Changing a nanobody against a DUF4160 domain-containing protein

Our target is a DUF4160 domain-containing protein, with this sequence: MPNYFTFLGLKLYFWSNEGNEPIHVHVAHGKPSLSSTKFWILSDGSCQQANNKGELSRKEIKLVTKFIVKNYDEICETWKDFYNLKEITFYK

Our binder is a nanobody, and it starts out like this: QVQLVESGGGLVQAGGSLRLSCAASGRTSSLYSMGWFRQAPGKEREFVAVVTWNGESTDYAHSVKGRFTISRDNAKNTVYLQMNSLKPEDTAVYYCAVLNLLVPYDRPLYWGQGTQVTVSS

Here is the predicted structure of the unmutated complex.
Amino acid sequence: MPNYFTFLGLKLYFWSNEGNEPIHVHVAHGKPSLSSTKFWILSDGSCQQANNKGELSRKEIKLVTKFIVKNYDEICETWKDFYNLKEITFYK
Amino acid sequence: QVQLVESGGGLVQAGGSLRLSCAASGRTSSLYSMGWFRQAPGKEREFVAVVTWNGESTDYAHSVKGRFTISRDNAKNTVYLQMNSLKPEDTAVYYCAVLNLLVPYDRPLYWGQGTQVTVSS
């Protein structure tokens, strides 16, 4: 199992083989799984919660949202690096 | 753009200690962590230790746990690897690396040039 870091008790991560999708981040309480909460990264510098399958609390969602926005540029660069892409497709 | 410069490698007898340093320059990020990897001749590069940028979380390879300690100096933007109870099997080039918390440990973003550690019996 690949090792991932925990941020404030949560794991934020990119899933493998999703490079042809619009950029997004998964968030889970435990190890990465299919039951994760998903956030789309938007072209305007914001993010949008796509679902809450990971059952994050309202407080946790607020913290993750602020973290994503604060680190927007690097999240985008990390996505391109991770999937070896020249350009990012945004959900909107 | 992050540049990494390792130092502190050398020759030491088994049972001895060395302290490696890695100075980072360039942009910083709450997404970053810093770690050490090593590569012995004829072997693949392997994970040794990692610490988050804020210093709050660490992890170690099983082979070094209890003997090696990773730490950082917030003021100097520098990470250290204290290596105690060294064994000949620890002989390798040690590489400093920057990792991103969004990706697995085995895919660092930036690498240093490496510093040689040689442990004689």

Residues are numbered sequentially along each chain, without an antibody scheme. Every structure and binding outcome here is a computed prediction, and none comes from an assay.

The site combines a loop near the target's N terminus, carrying N3, Y4 and F5, a hydrophobic patch around L12 and F14, and a helical surface running from F67 to F82. At the start, the nanobody's CDR1 meets the helical surface around target E74, CDR2 rests against target F5, and CDR3 makes backbone hydrogen bonds to target N3 and F14. We build each mutant from the best design so far, the baseline, and compare it with that design. All changes are in the binder.

We begin by building S57F/N100Q from the starting nanobody, and it is predicted to be the stronger binder. In CDR2, S57 has no steady partner, whereas phenylalanine reaches target F7 and F67. In CDR3, glutamine at 100 stays against target T78 but hydrogen-bonds to target D81 instead. The pose shifts too, and binder S33 takes over target E74 from R27 and S29. Joining the target's aromatic rings is a plausible source of the gain, though we cannot separate the changes. Both enter the baseline.

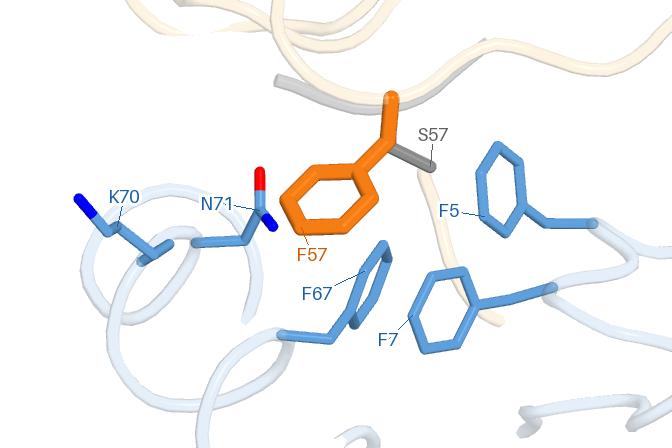
S57F is shown with target F5, F7, F67, K70 and N71, with the old side chain gray, the new one orange and target residues blue. Here and below, any dashes link polar atoms that lie close in one sampled model; some don't hold up in repeat predictions, and the text doesn't count them.

For L101T/Y105S, we examine binding to the target, and the computed result is a large loss. In the baseline's CDR3, L101 lies against target F5, F67, N71 and E74, while Y105 runs along target N3 to F5. The mutant has no reliable placement, perhaps because small polar side chains cover too little of that surface.

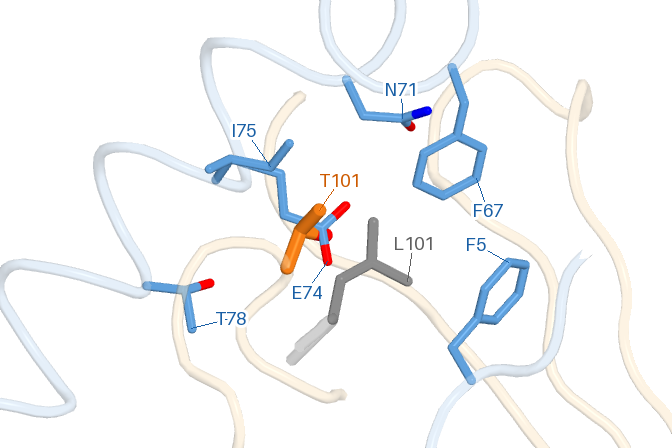
L101T is shown among target F5, F67, N71 and E74.

With T52W present, the binder's hold is expected to loosen. This CDR2 threonine touches target F5, F67 and N71. Tryptophan exchanges N71 for F7, but binder S33 loses its hydrogen bonds to target E74, and binder V50 leaves target F5. The big ring seems to fit only at its neighbours' expense.

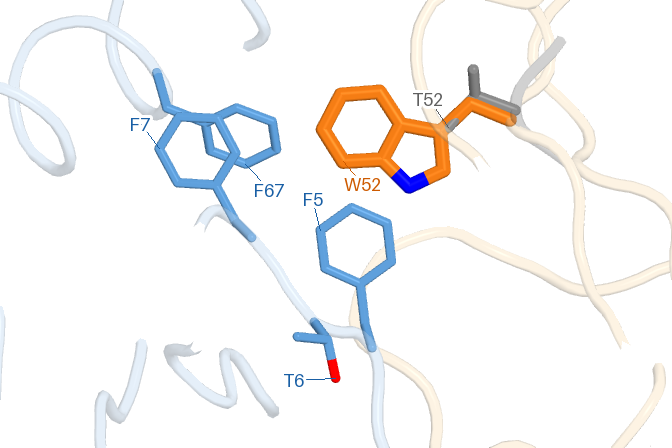
T52W is shown beside target F5, T6, F7 and F67.

The L31Y mutant's modelled binding outperforms the baseline. In this pose the CDR1 leucine only grazes target E74, while tyrosine lies across D73, E74 and E77. A longer side chain with a polar tip may suit that acidic surface. Nearby contacts rearrange, with binder Y32 gaining a hydrogen bond to target D81, and binder N54 replacing W53 at the backbone of target K70. We carry Y31 forward.

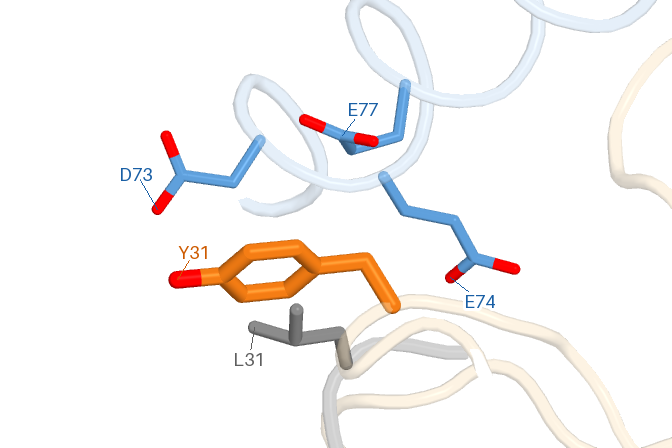
L31Y is shown against target D73, E74 and E77.

From that baseline comes Y31L/E56L/Y105R, predicted to be the stronger binder. Restoring leucine at 31 leaves only its contact with target E77, and L56 gives up a salt bridge to target K70. R105 keeps the backbone hydrogen bond to target N3 and bonds to the backbone of Y4 instead of F5, but loses the tyrosine's packing on both rings. Although binder Y32 settles against target D81, these are mostly losses, and they do not explain the gain. The baseline becomes E56L/S57F/N100Q/Y105R, with its original L31.

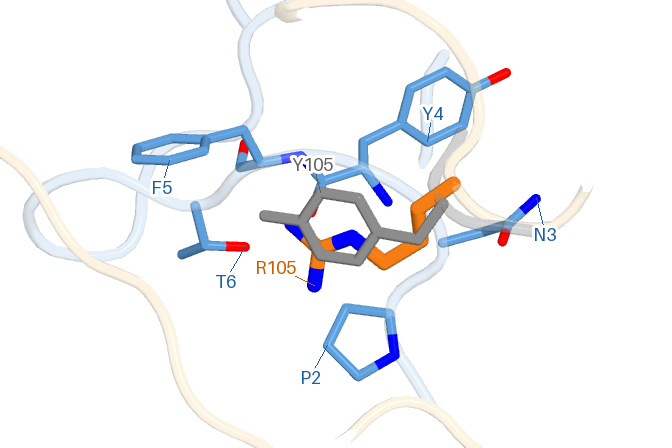
Y105R is shown along target P2 through T6.

When we examine T52H, the result is a large loss in predicted binding. Threonine sits against target F5, whereas histidine only brushes F5, N71 and E74. Binder S33 again loses its hydrogen bonds to target E74, which suggests that a ring at 52 disturbs how CDR1 meets the helix.

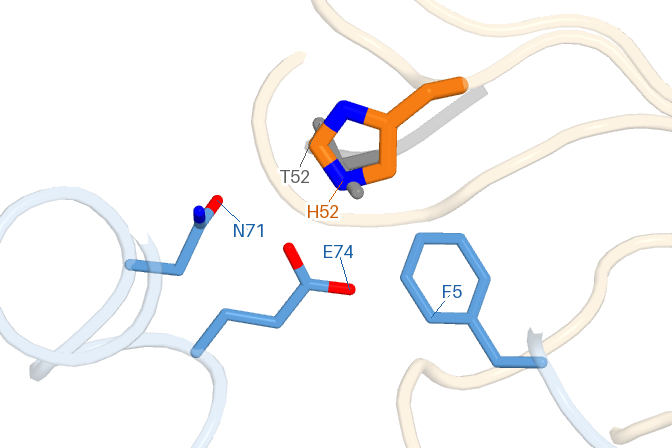
T52H is shown near target F5, N71 and E74.

Give the binder L31H/T52Y/R105V, and its modelled hold loosens sharply. The original residues contact target E77, F5 and the N3–Y4 stretch, respectively, and the mutant finds no dependable pose. Another ring at 52 is a reasonable suspect, but either other change could contribute.

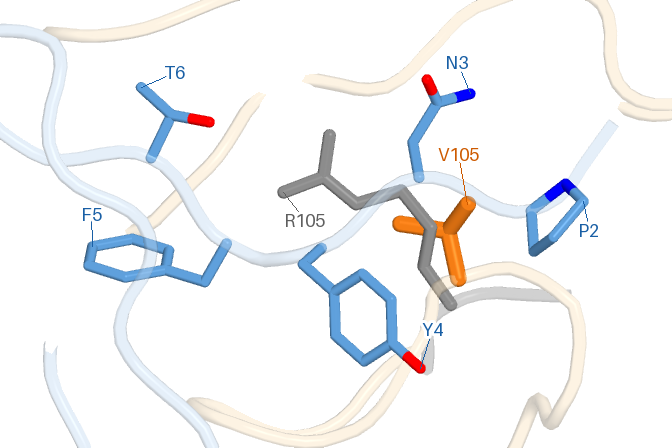
R105V is shown along target P2 through T6.

The L31Q/F57K/D59N mutant's computed binding falls far below the baseline. Binder L31 rests on target E77. In CDR2, F57 lies against target F5, F7, F67, K70 and N71, and D59 hydrogen-bonds to the backbone of target T6. No convincing complex emerges for the mutant. A charged lysine probably suits that aromatic cluster poorly, though the other two changes may share the blame.

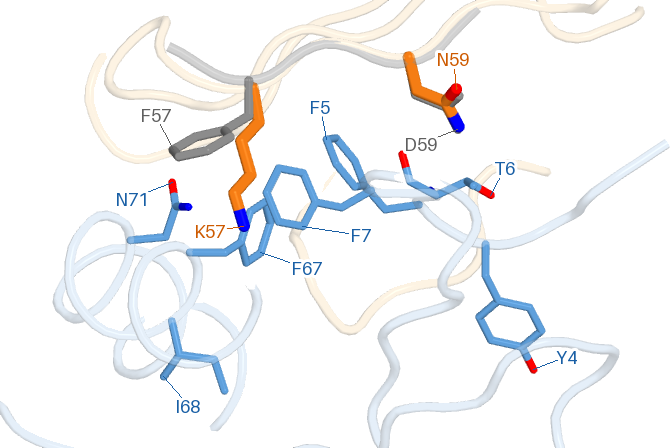
F57K and D59N are shown with target F5, T6, F7, F67 and N71.

Made from the same baseline, D106Q is predicted to be a far weaker binder. D106, in CDR3, simply rests against target N3, yet with glutamine the whole arrangement becomes uncertain. That modest contact does not explain so large an effect. The aspartate's charge or shorter length may help shape the loop.

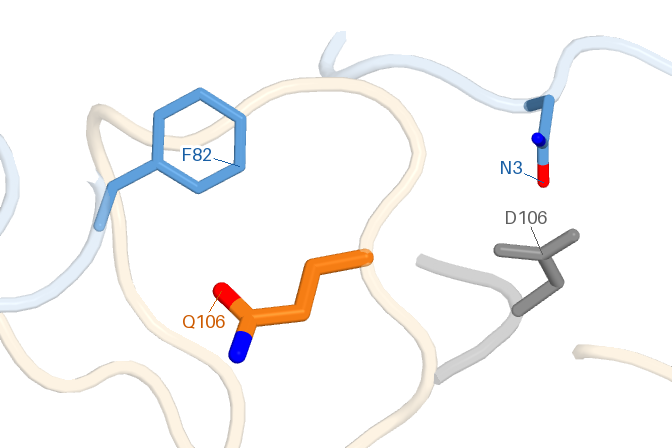
D106Q is shown with target N3 and F82.

Next we examine T58H/L101I, and the result is a loss in modelled binding. Either residue at 58 only skims target F5 and T6. Isoleucine at 101 keeps target F5 and E74 but loses N71, and binder Y32 no longer packs against target D81. Leucine's shape may matter as well as its hydrophobicity, although the change at 58 cannot be ruled out.

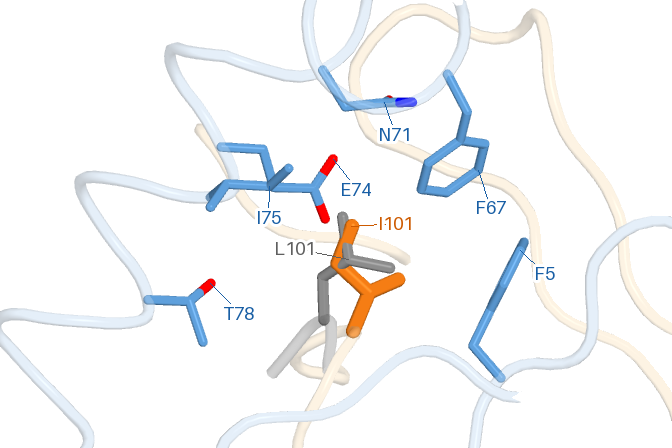
L101I is shown among target F5, F67, N71 and E74.

With D59Y in place, the hold is expected to loosen greatly. This CDR2 aspartate touches target F5 and T6 and hydrogen-bonds to the T6 backbone. Tyrosine keeps only the packing against T6. A short carboxylate can accept a bond from a backbone amide, and the long ring probably cannot reproduce that geometry.

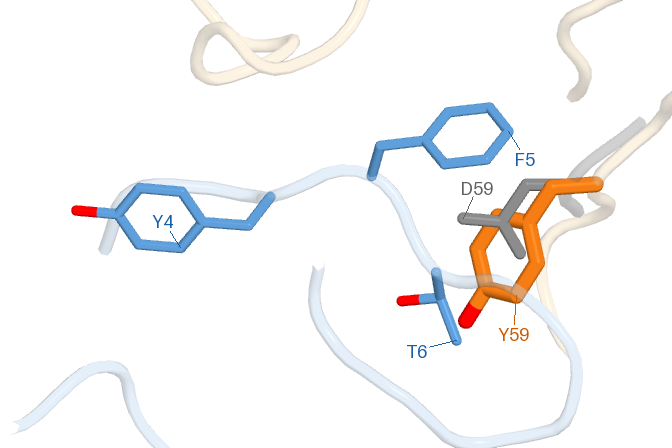
D59Y is shown beside target Y4, F5 and T6.

In predicted binding, N54R/V103I/P104G underperforms the baseline by a wide margin. Arginine at 54 trades hydrogen bonds with target K70 and N71 for a salt bridge to D73. Isoleucine at 103 keeps target F82 but swaps F14 for T78, and glycine at 104 loses most of proline's contact with target Y4. Binder D59 also loses its bond to target T6. The new salt bridge apparently cannot make up for all this, and glycine may leave CDR3 more flexible.

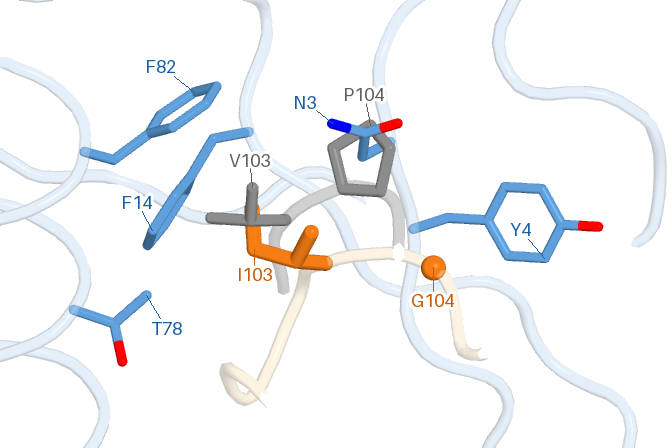
V103I and P104G are shown with target N3, Y4, F14, T78 and F82.

Built from the baseline, V50E/F57W/Q100P is predicted to be much the weaker binder. Binder V50 and F57 both contact target F5, with F57 also reaching F7, F67, K70 and N71, while binder Q100 rests on target T78. No trustworthy pose emerges. A charge beside F5, an oversized ring or a proline constraining CDR3 could each be responsible.

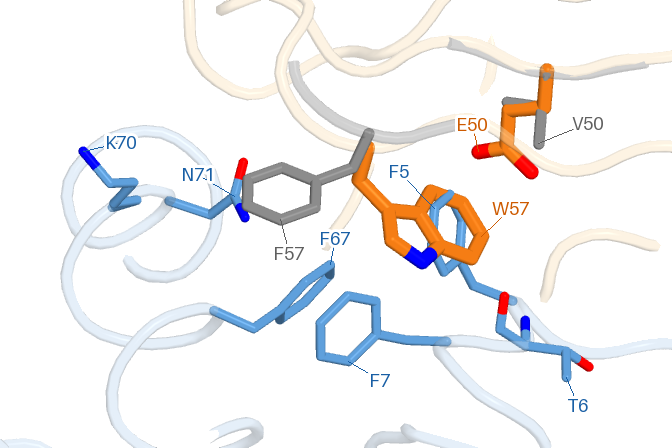
F57W and V50E are shown with target F5, F7, F67, K70 and N71.

Examining L101Q, we find a large loss in computed binding. Leucine's contacts with target F5, N71 and E74 give way to a complex with no settled geometry. Here the change stands alone, and glutamine is roughly leucine's size, so we can infer that this position needs a hydrophobic side chain.

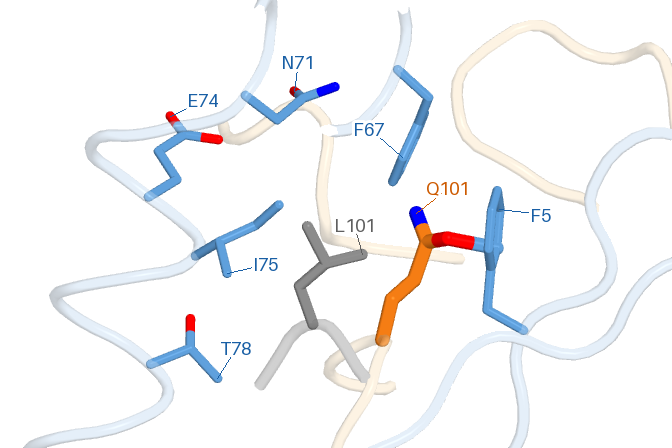
L101Q is shown among target F5, F67, N71 and E74.

Provided F57N/V103T is present, the modelled hold loosens. Asparagine at 57 still touches target F5 and F67 and hydrogen-bonds to N71, but no longer reaches F7 or K70. Threonine at 103 keeps target F82 and loses F14. Both changes put polar groups where nonpolar ones met aromatic rings, which may account for the cost.

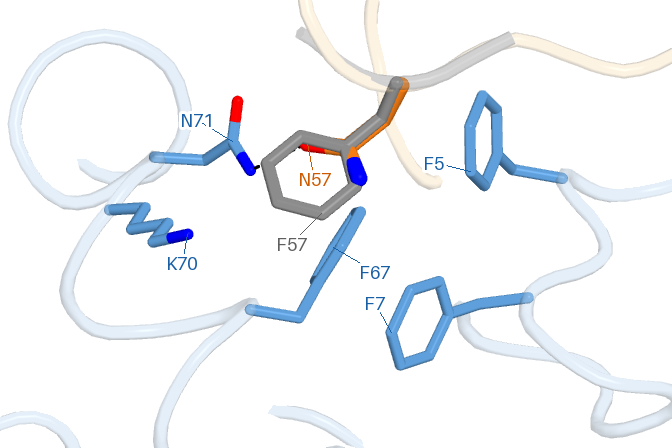
F57N is shown with target F5, F7, F67, K70 and N71.

The predicted binding of S33H/L56Y trails far behind the baseline. Binder S33 hydrogen-bonds to target E74 through side chain and backbone, while L56 hardly meets target K70. The mutant cannot be placed with confidence. Crowding at E74 seems the likelier cause, but neither change is tested alone.

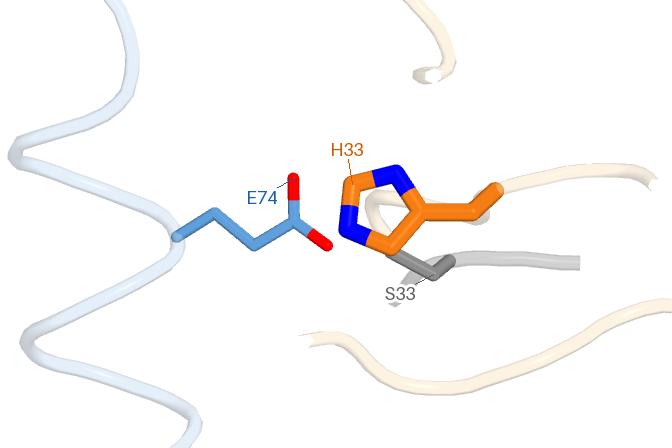
S33H is shown next to target E74.

We build T58R/L101V/V103E from the baseline, and it is computed to be a far weaker binder. T58 is peripheral, but L101 meets target F5 and the helix, and V103 lies against target F14 and F82. Without a reliable pose, we can only suggest that shortening the leucine and putting a charge beside those phenylalanines undermines CDR3's packing.

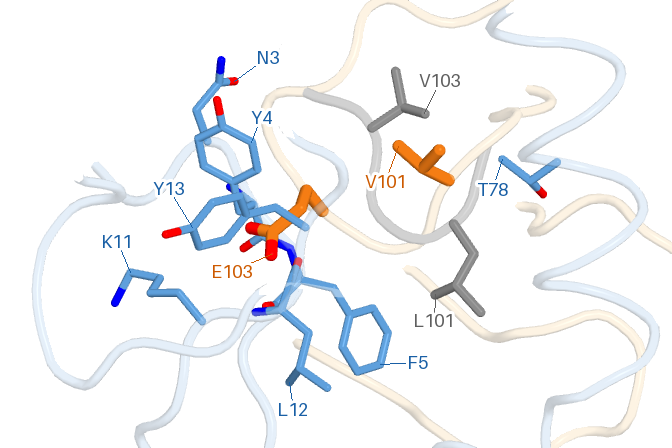
L101V and V103E are shown with target residues including Y4, F5, L12 and T78.

For S33T/L101R/R105E, the predicted result is a large loss of binding. This mutant adds a branch at the serine that bonds to target E74, puts a charge on the position facing target F5, and reverses the charge beside target N3. Its pose is unresolved. The result fits a hydrophobic preference at 101, without isolating it.

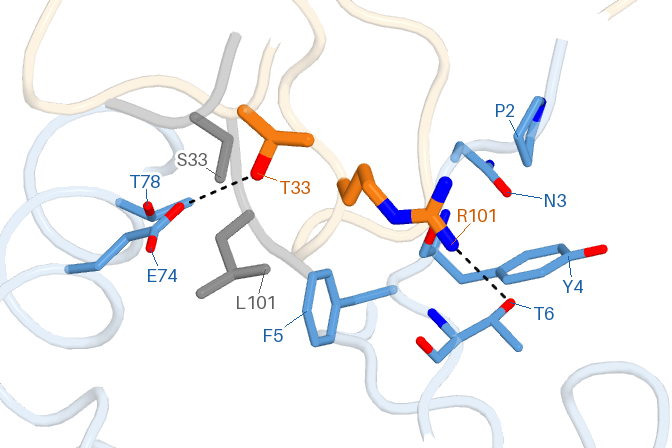
L101R and S33T are shown with target residues including N3, F5, E74 and T78.

The best design overall is therefore E56L/S57F/N100Q/Y105R. It is predicted to bind far better than the starting nanobody, and its interface is modelled with confidence. Its sequence is: QVQLVESGGGLVQAGGSLRLSCAASGRTSSLYSMGWFRQAPGKEREFVAVVTWNGLFTDYAHSVKGRFTISRDNAKNTVYLQMNSLKPEDTAVYYCAVLQLLVPRDRPLYWGQGTQVTVSS

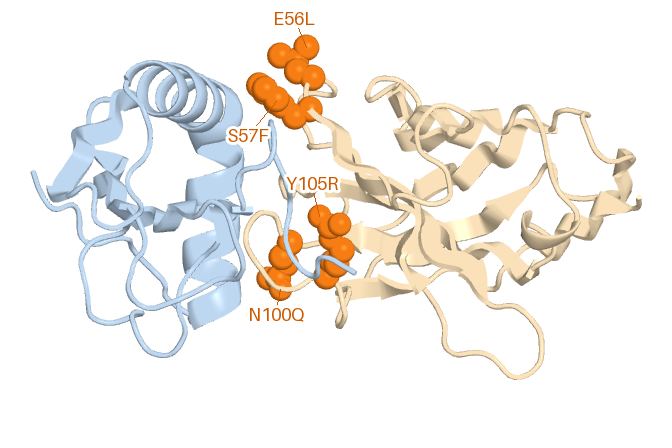
The final complex is shown with the target pale blue, the binder pale orange and side chains that differ from the start as orange spheres.

So what does this target want? The predictions favor hydrophobic side chains against its aromatic surfaces. Binder F57 meets target F5, F7 and F67, with V50 and L101 also gathered around F5. Binder L102, never changed here, covers the target's L12–F14 patch, while V103 meets target F14 and F82 and P104 meets target Y4. The evidence for hydrophobicity is most direct at 101.

Around that core, the predictions favor short polar residues: binder S33 for target E74, N54 for target K70 and N71, D59 for the backbone of target T6, and D106 beside target N3. Tyrosine at 31 helps when tried alone, although the best design does without it. L56, F57, Q100 and R105 all arrive alongside other changes, so their individual contributions remain open.

What the predictions disfavor is a ring in place of T52, a polar side chain at 101, tyrosine at 59 or glutamine at 106, and, less certainly, new charges against the target's phenylalanines.